The target was a hydrogenase maturation protease from the Parcubacteria group.

Target sequence: MKIFVFGNPDLDFDSLPLRILPELKKRLPKINFEIKDPNEEWDFFENELIIIDTVVGIDKPTVFDNLENFSAPPRVSAHDFDAYTNLKYLQKIGKIKKIKIIGIPPKIPEKEAIESAIKIISN

Starting minibinder: MSREKRIRRIEYYTRRLNNAKKQYFRYIRDYKKGKLDRDDLVEIIRHVIRLAIKLTRLIIEDLLQ

The two are predicted to dock like this:
């Protein structure tokens, strides 16, 4: 299983997914976590894409399983135009068929983010 | 904010802008193939412009330190 992780360690509101990543790798060693830019060309050849992203407007880690729910106001991804645009493009050209987005709120304790993400990924 | 952190933030948005410009050319290619429409092109152009504005603001703020 491969999971893309978006974030910037130098932006407080966007650093949480990257700060929890070392523990996620330790606790879930079978999962291939890759740090990606939302705008880059991803070398991806599978039908399903799983992403961890910072999402503003939620109070706890939340799963979005389609692009319409992810892009719906008032929710705003920290990378909302970057990730949404790239995912919409890949869907339109037929490169991906299933999308799962694990949204992490920007301001929760690291321990809470870790445990919630593990529960989501392991179920 | 330390000078090192400001420089890293500028470098981050420079990379994002460069990637978004490459994304625009991928959109042009697929638009010519009929896989995308004009609204898709408008969306990526707006995104490139937004990133350029953000990067410009960061560079100006660093120069004024």
């Amino acid at each position: 299983m491969k999971i893309f992780v978006f974030g910037n360690p130098d932006l407080d509101f966007d650093s949480l997914p990257l700060r929890i990543l070392p523990e996620l790798k330790k606790r879930l060693p079978k999962i291939n976590f890759e740090i990606k830019d939302p705008n880059e060309e991803w070398d991806f050849f599978e039908n399903e894409l799983i992403i961890i992203d910072t999402v503003v407007g939620i109070d706890k880690p939340t799963v979005f399983d389609n692009l319409e729910n992810f892009s719906a106001p008032p929710r705003v991804s920290a990378h909302d135009f970057d990730a949404y645009t790239n995912l919409k493009y890949l869907q339109k050209i037929g490169k991906i068929k299933k999308i799962k987005i694990i949204g992490i709120p920007p301001k929760i304790p690291e321990k809470e983010a870790i445990e919630s993400a593990i529960k989501i990924i392991s179920n | 904010m330390s000078r090192e952190k400001r420089i890293r933030r500028i470098e981050y948005y420079t990379r994002r802008l460069n990637n978004a410009k490459k994304q625009y050319f991928r959109y042009i290619r697929d638009y010519k193939k009929g896989k995308l429409d004009r609204d898709d092109l408008v969306e990526i152009i707006r995104h490139v412009i937004r990133l350029a504005i953000k990067l410009t603001r960061l560079i100006i703020e660093d120069l004024l330190q």

Every structure here, and every gain, loss or lack of change in binding, was computed rather than measured.

The first mutant carried p.Glu43Leu on the binder, and predicted binding went up. On helix 2, the glutamate had formed a salt bridge with target Lys88. Leucine packed against that lysine and the target's Tyr84 and Thr85, suggesting that this patch preferred nonpolar contact to a charge pair. The mutant became the working design.

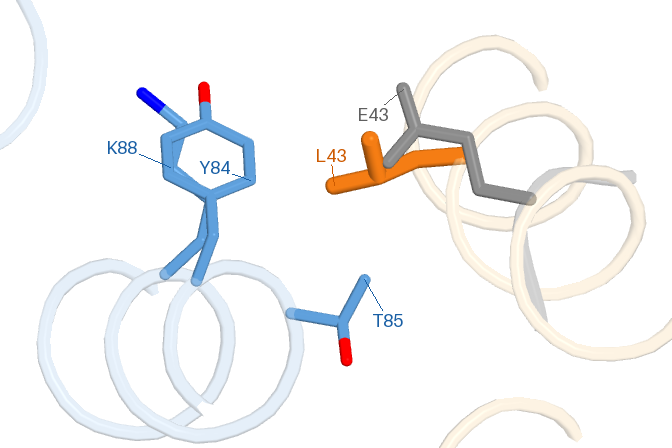
The p.Glu43Leu swap beside target Tyr84, Thr85 and Lys88, with the old side chain gray, the new one orange and target residues blue. These views use one predicted model apiece and draw its polar contacts as dashes; some don't hold up in repeat predictions, and the text doesn't count them.

The modeled complex suggested that p.Arg15Gln/p.Arg16Ile greatly loosened binding relative to the working design. On helix 1, Arg15 had only grazed target Asn8, but Arg16 had formed salt bridges with target Asp80 and Asp82. The mutant could not be placed reliably, perhaps because this acidic surface needed a positive partner.

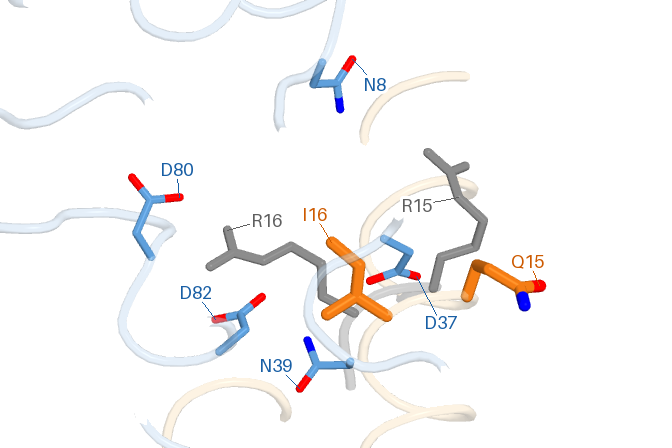
The p.Arg15Gln/p.Arg16Ile swaps with target Asn8, Asp37, Asn39, Asp80 and Asp82.

The model suggested that p.Ala20Thr/p.Tyr27Met left affinity higher than before. Where alanine had hardly reached target Asn39, threonine packed and hydrogen-bonded. Met27, further along helix 1, kept the tyrosine's packing on target Tyr89 but gave up its hydrogen bond to the target's Thr85 backbone. Either swap could have supplied the gain, and both entered the working design.

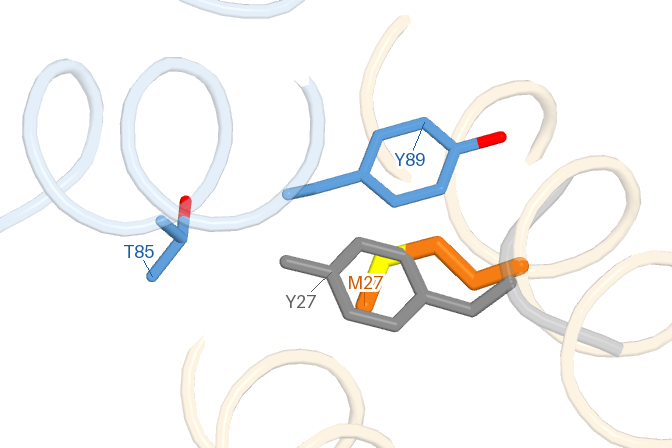
The p.Tyr27Met swap with target Thr85 and Tyr89.

According to the prediction, the p.Arg15Asn/p.Gln23Ala mutant bound far worse than the working design. Position 15 merely brushed target Asp37 with either side chain. Gln23, in the middle of helix 1, had hydrogen-bonded to target Asn39 and packed against target Asn86, whereas alanine scarcely reached Asn39. Lost reach and lost positive charge may both have contributed.

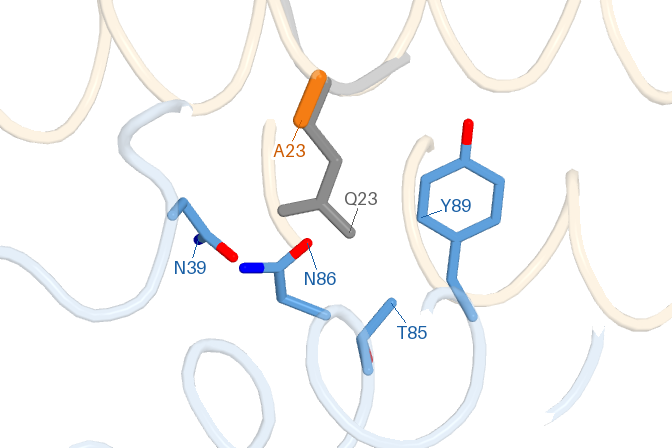
The p.Gln23Ala swap with target Asn39, Thr85, Asn86 and Tyr89.

With p.Arg15Tyr, the binder appeared in the model to bind less tightly. Tyrosine made more contact than arginine had, packing on target Asp37 and hydrogen-bonding to target Glu40, but the binder's Arg9, Tyr13 and Arg16 lost packing. Arg15 may have helped through longer-range attraction to this acidic loop.

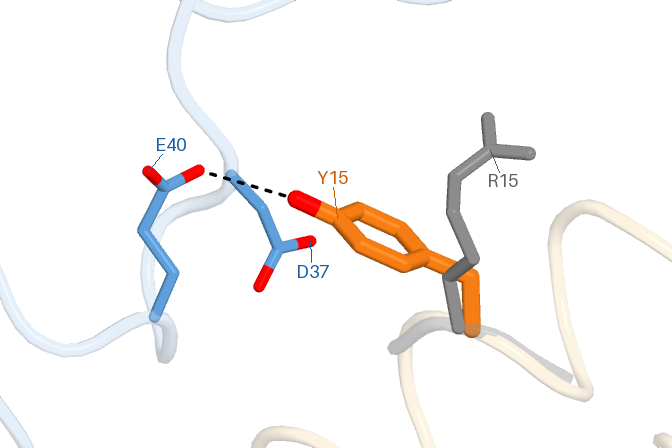
The p.Arg15Tyr swap with target Asp37 and Glu40.

Next came p.Asn19Asp/p.Ile44Ala, and predicted binding fell sharply. Asn19 on helix 1 had hydrogen-bonded to target Asp37. Aspartate put a negative charge beside that carboxylate instead, a likely source of repulsion. On helix 2, Ala44 lost the isoleucine's faint contact with target Thr85, and its share of the decline was not isolated.

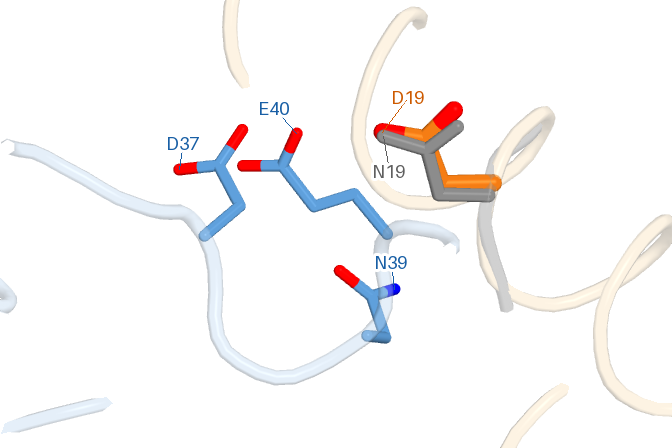
The p.Asn19Asp swap with target Asp37, Asn39 and Glu40.

The modeled complex indicated that p.Arg8Gln/p.Gln23Trp weakened binding substantially. Near the start of helix 1, Arg8 had packed and formed a salt bridge with target Asp10, while glutamine held no steady contact. Trp23 hydrogen-bonded to the target's Asn39 backbone and spread across its Glu40, Asn86, Tyr89 and Leu90. The binder's Lys5 and Arg9 also lost contacts with Asp10, so the bulky ring may have shifted the helix, or the missing salt bridge may have freed its end.

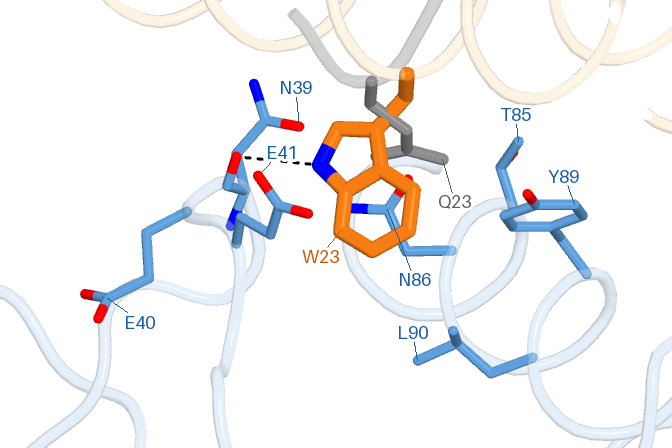
The p.Gln23Trp swap with target Asn39, Glu40, Glu41, Thr85, Asn86, Tyr89 and Leu90.

The model put affinity for p.Asp40Ser/p.Leu51Val below that of the working design. Binder Asp40 on helix 2 had formed salt bridges with target Lys88 and Lys92, and serine offered only a hydrogen bond to Lys92. Val51 lost the leucine's marginal contact with target Asp82. Removing an acid from beside the lysines seemed the likelier cost.

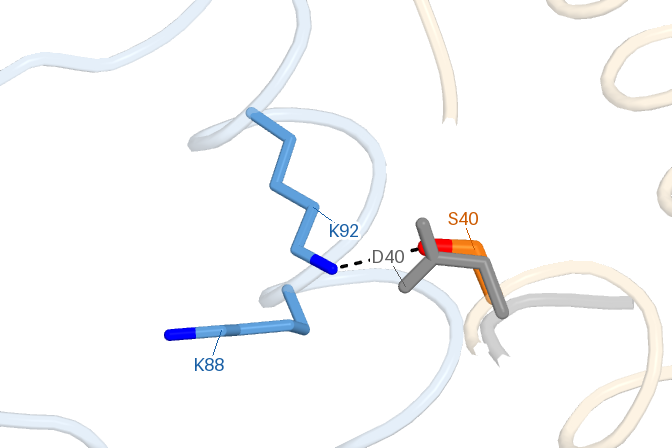
The p.Asp40Ser swap with target Lys88 and Lys92.

The p.Tyr12Leu/p.Thr20Lys mutant was predicted to bind far worse than the working design. Tyr12 on helix 1 had rested against target Asn8 and Leu11, and Thr20 against target Asn39. No dependable arrangement emerged for the mutant, leaving no new contacts to explain the loss, though lysine may have been too long for that spot.

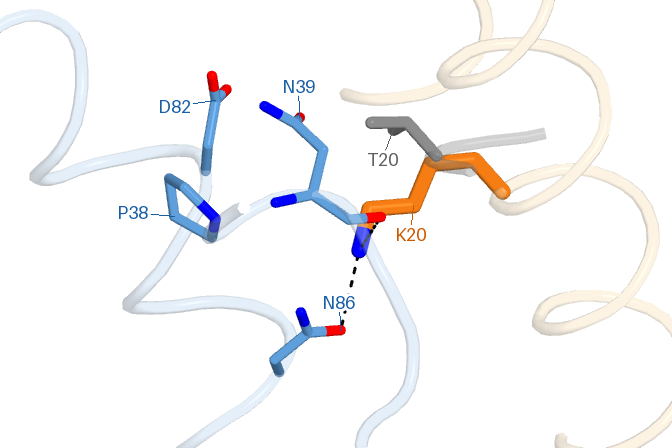
The p.Thr20Lys swap with target Pro38, Asn39, Asp82 and Asn86.

With p.Arg9Tyr/p.Thr20Tyr, the modeled binder appeared to hold the target less tightly. Tyr9 kept the arginine's packing on target Leu11 but lost its packing and backbone hydrogen bond with target Asp10. Tyr20 still lay against target Asn39 but hydrogen-bonded to target Asp82 instead. Binder Gln23 lost its hydrogen bond to Asn39, possibly a sign of crowding.

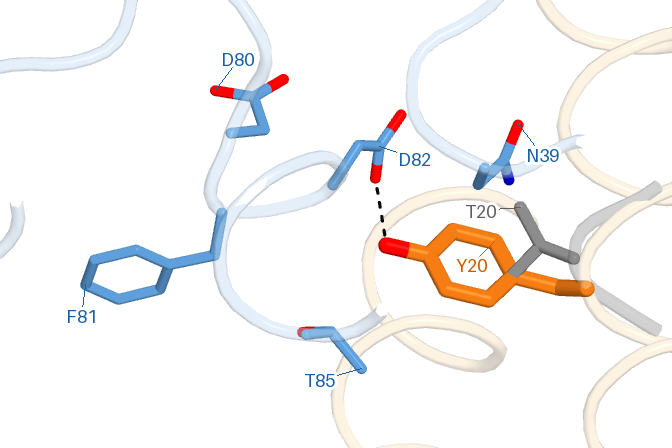
The p.Thr20Tyr swap with target Asn39, Asp80, Phe81, Asp82 and Thr85.

For p.Arg9Gln/p.Thr20Ala, predicted binding rose sharply. Gln9 preserved packing on target Asp10 and Leu11 and hydrogen-bonded to both Asn8 and Asp10 of that loop, where arginine had bonded to Asp10's backbone. An amide, able to donate and accept hydrogen bonds, may have fitted better. Position 20 returned to alanine and still packed on target Asn39, showing that the threonine's hydrogen bond was dispensable here. Neither swap was tested alone, and both passed into the working design.

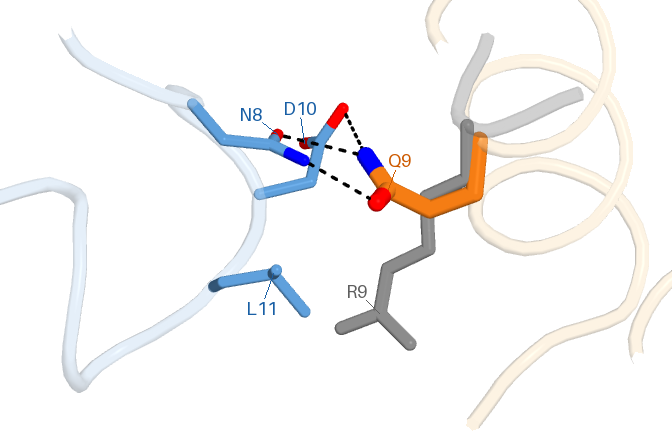
The p.Arg9Gln swap with target Asn8, Asp10 and Leu11.

The modeled complex suggested that p.Gln23Ala/p.His47Val loosened binding. Gln23 had by now linked target Asn39 and Thr85 through hydrogen bonds, which alanine could not make. His47 on helix 2 had hydrogen-bonded to Asn39 and packed on target Asp82 and Thr85, while valine only packed, against target Phe81 and Asp82. Stripping polar partners from Asn39 plausibly explained the drop.

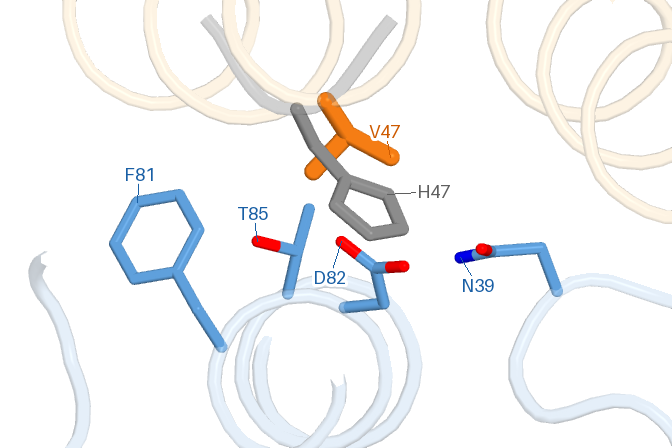
The p.His47Val swap with target Asn39, Phe81, Asp82 and Thr85.

The model suggested that p.Tyr12Leu/p.His47Gln left affinity about where it was. Leu12 still packed on target Asn8, without the tyrosine's hydrogen bond to the target's Gly7 backbone. Gln47 kept the bond to target Asn39 and added others to Thr85 and the Asp82 backbone, although binder Arg16 lost some contacts. The swaps were either tolerated or offset each other, and neither was kept. This made Lys20 the likelier cause of the earlier loss alongside Leu12.

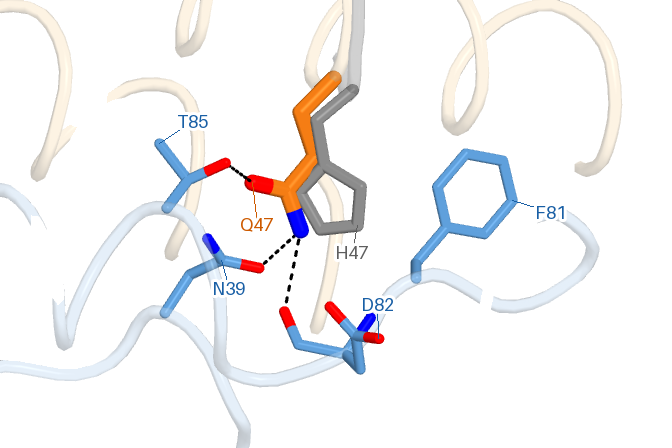
The p.His47Gln swap with target Asn39, Phe81, Asp82 and Thr85.

According to the prediction, the p.Gln23Ser mutant bound far worse than the working design. Serine hydrogen-bonded to the target's Asn39 backbone but lost the glutamine's bonds to target Thr85 and its packing on target Asn86. This lone swap suggested that polarity was not enough, and that the side chain had to span the gap between Asn39 and Thr85.

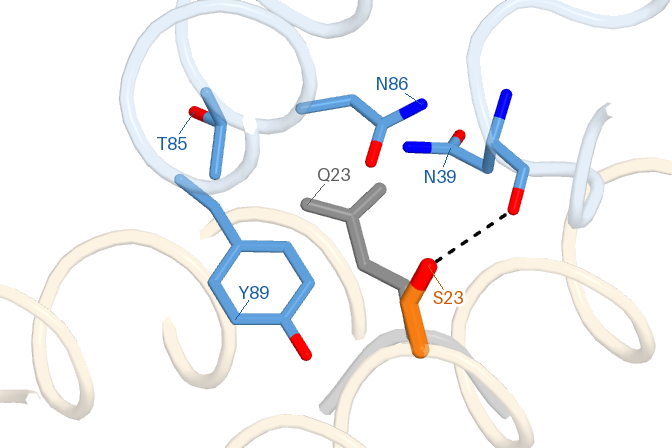
The p.Gln23Ser swap with target Asn39, Thr85, Asn86 and Tyr89.

With p.Met27Tyr/p.Leu36Ile, modeled binding appeared much weaker. The restored tyrosine regained its hydrogen bond to the target's Thr85 backbone and packed on Thr85 and Tyr89. In the binder's loop, Ile36 kept the leucine's contact with target Tyr89 but not Lys92, and neighboring Lys35 left target Ile93. Isoleucine's branching may have disturbed the loop, though the earlier gain with Met27 meant tyrosine was also suspect.

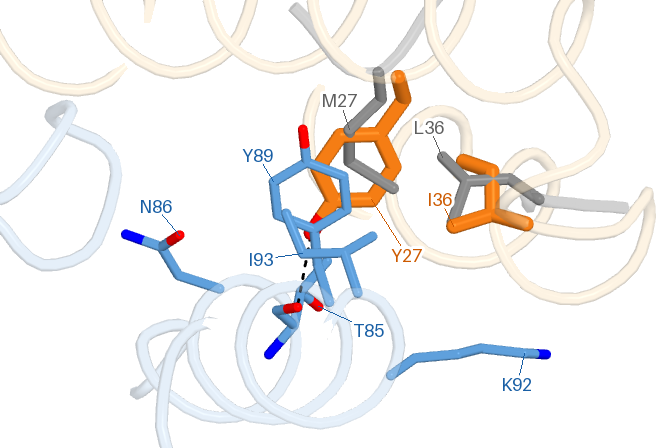
The p.Met27Tyr/p.Leu36Ile swaps with target Thr85, Asn86, Tyr89, Lys92 and Ile93.

With p.Arg15Met/p.Arg16Leu on the binder, predicted binding dropped steeply. Arg15 had only skimmed target Asp37, but Arg16 had formed salt bridges with the target's Asp37 and Asp82, hydrogen-bonded to its Asn39 and packed on its Pro38. As before when both arginines were removed, the complex could not be modeled with confidence, consistent with a need for positive charge here.

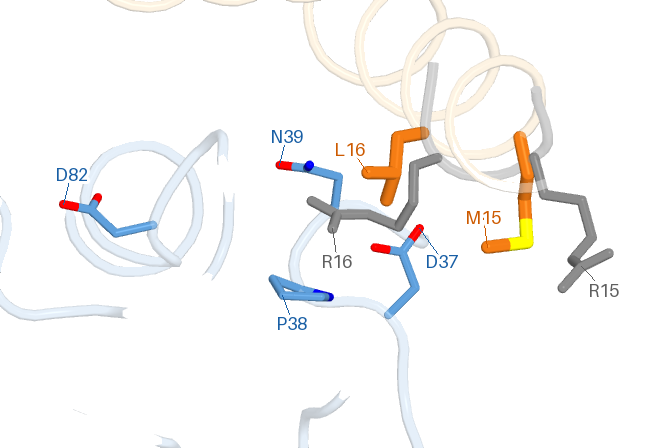
The p.Arg15Met/p.Arg16Leu swaps with target Asp37, Pro38, Asn39 and Asp82.

The best design came from the p.Arg9Gln/p.Thr20Ala step and differed from the start by p.Arg9Gln/p.Tyr27Met/p.Glu43Leu. Its interface was confidently modeled, and it was predicted to bind far better than the starting binder.

Final sequence: MSREKRIRQIEYYTRRLNNAKKQYFRMIRDYKKGKLDRDDLVLIIRHVIRLAIKLTRLIIEDLLQ

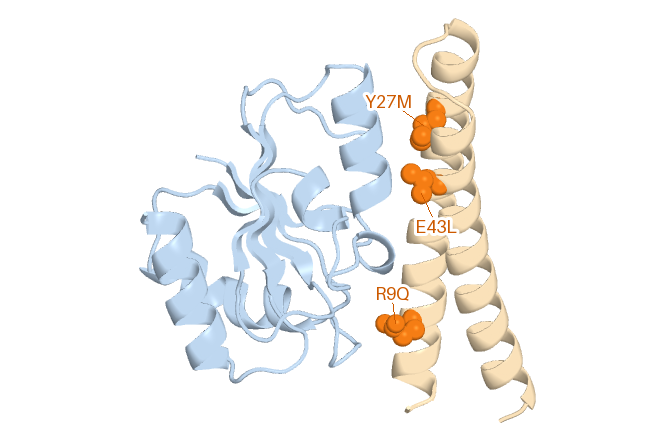
The final complex, with the target pale blue, the binder pale orange and side chains that differ from the start as orange spheres.

Overall, the predictions favored a polar center built around target Asn39. Binder position 23 needed glutamine's reach to link Asn39 with Thr85, 19 suited a neutral amide, 20 a small side chain, and 47 a hydrogen-bonding one such as histidine or glutamine. The target's Asp37 and Asp82 called for arginine at 16, with another beside it at 15, although 16 was never changed alone. At the target's Asn8–Leu11 loop, the favored combination was binder Arg8 and Gln9, with tyrosine or leucine packing at 12. Along the target helix bearing Lys88, Tyr89 and Lys92, it was nonpolar Met27, Leu36 and Leu43, with binder Asp40 pairing with Lys92.

The predictions argued against removing the arginines, placing an acid at 19, putting large residues at 20, shortening 23 or neutralizing 40, though most of that evidence came from paired swaps. Extra contact from an aromatic ring at 15, 20 or 23 never came with better predicted binding.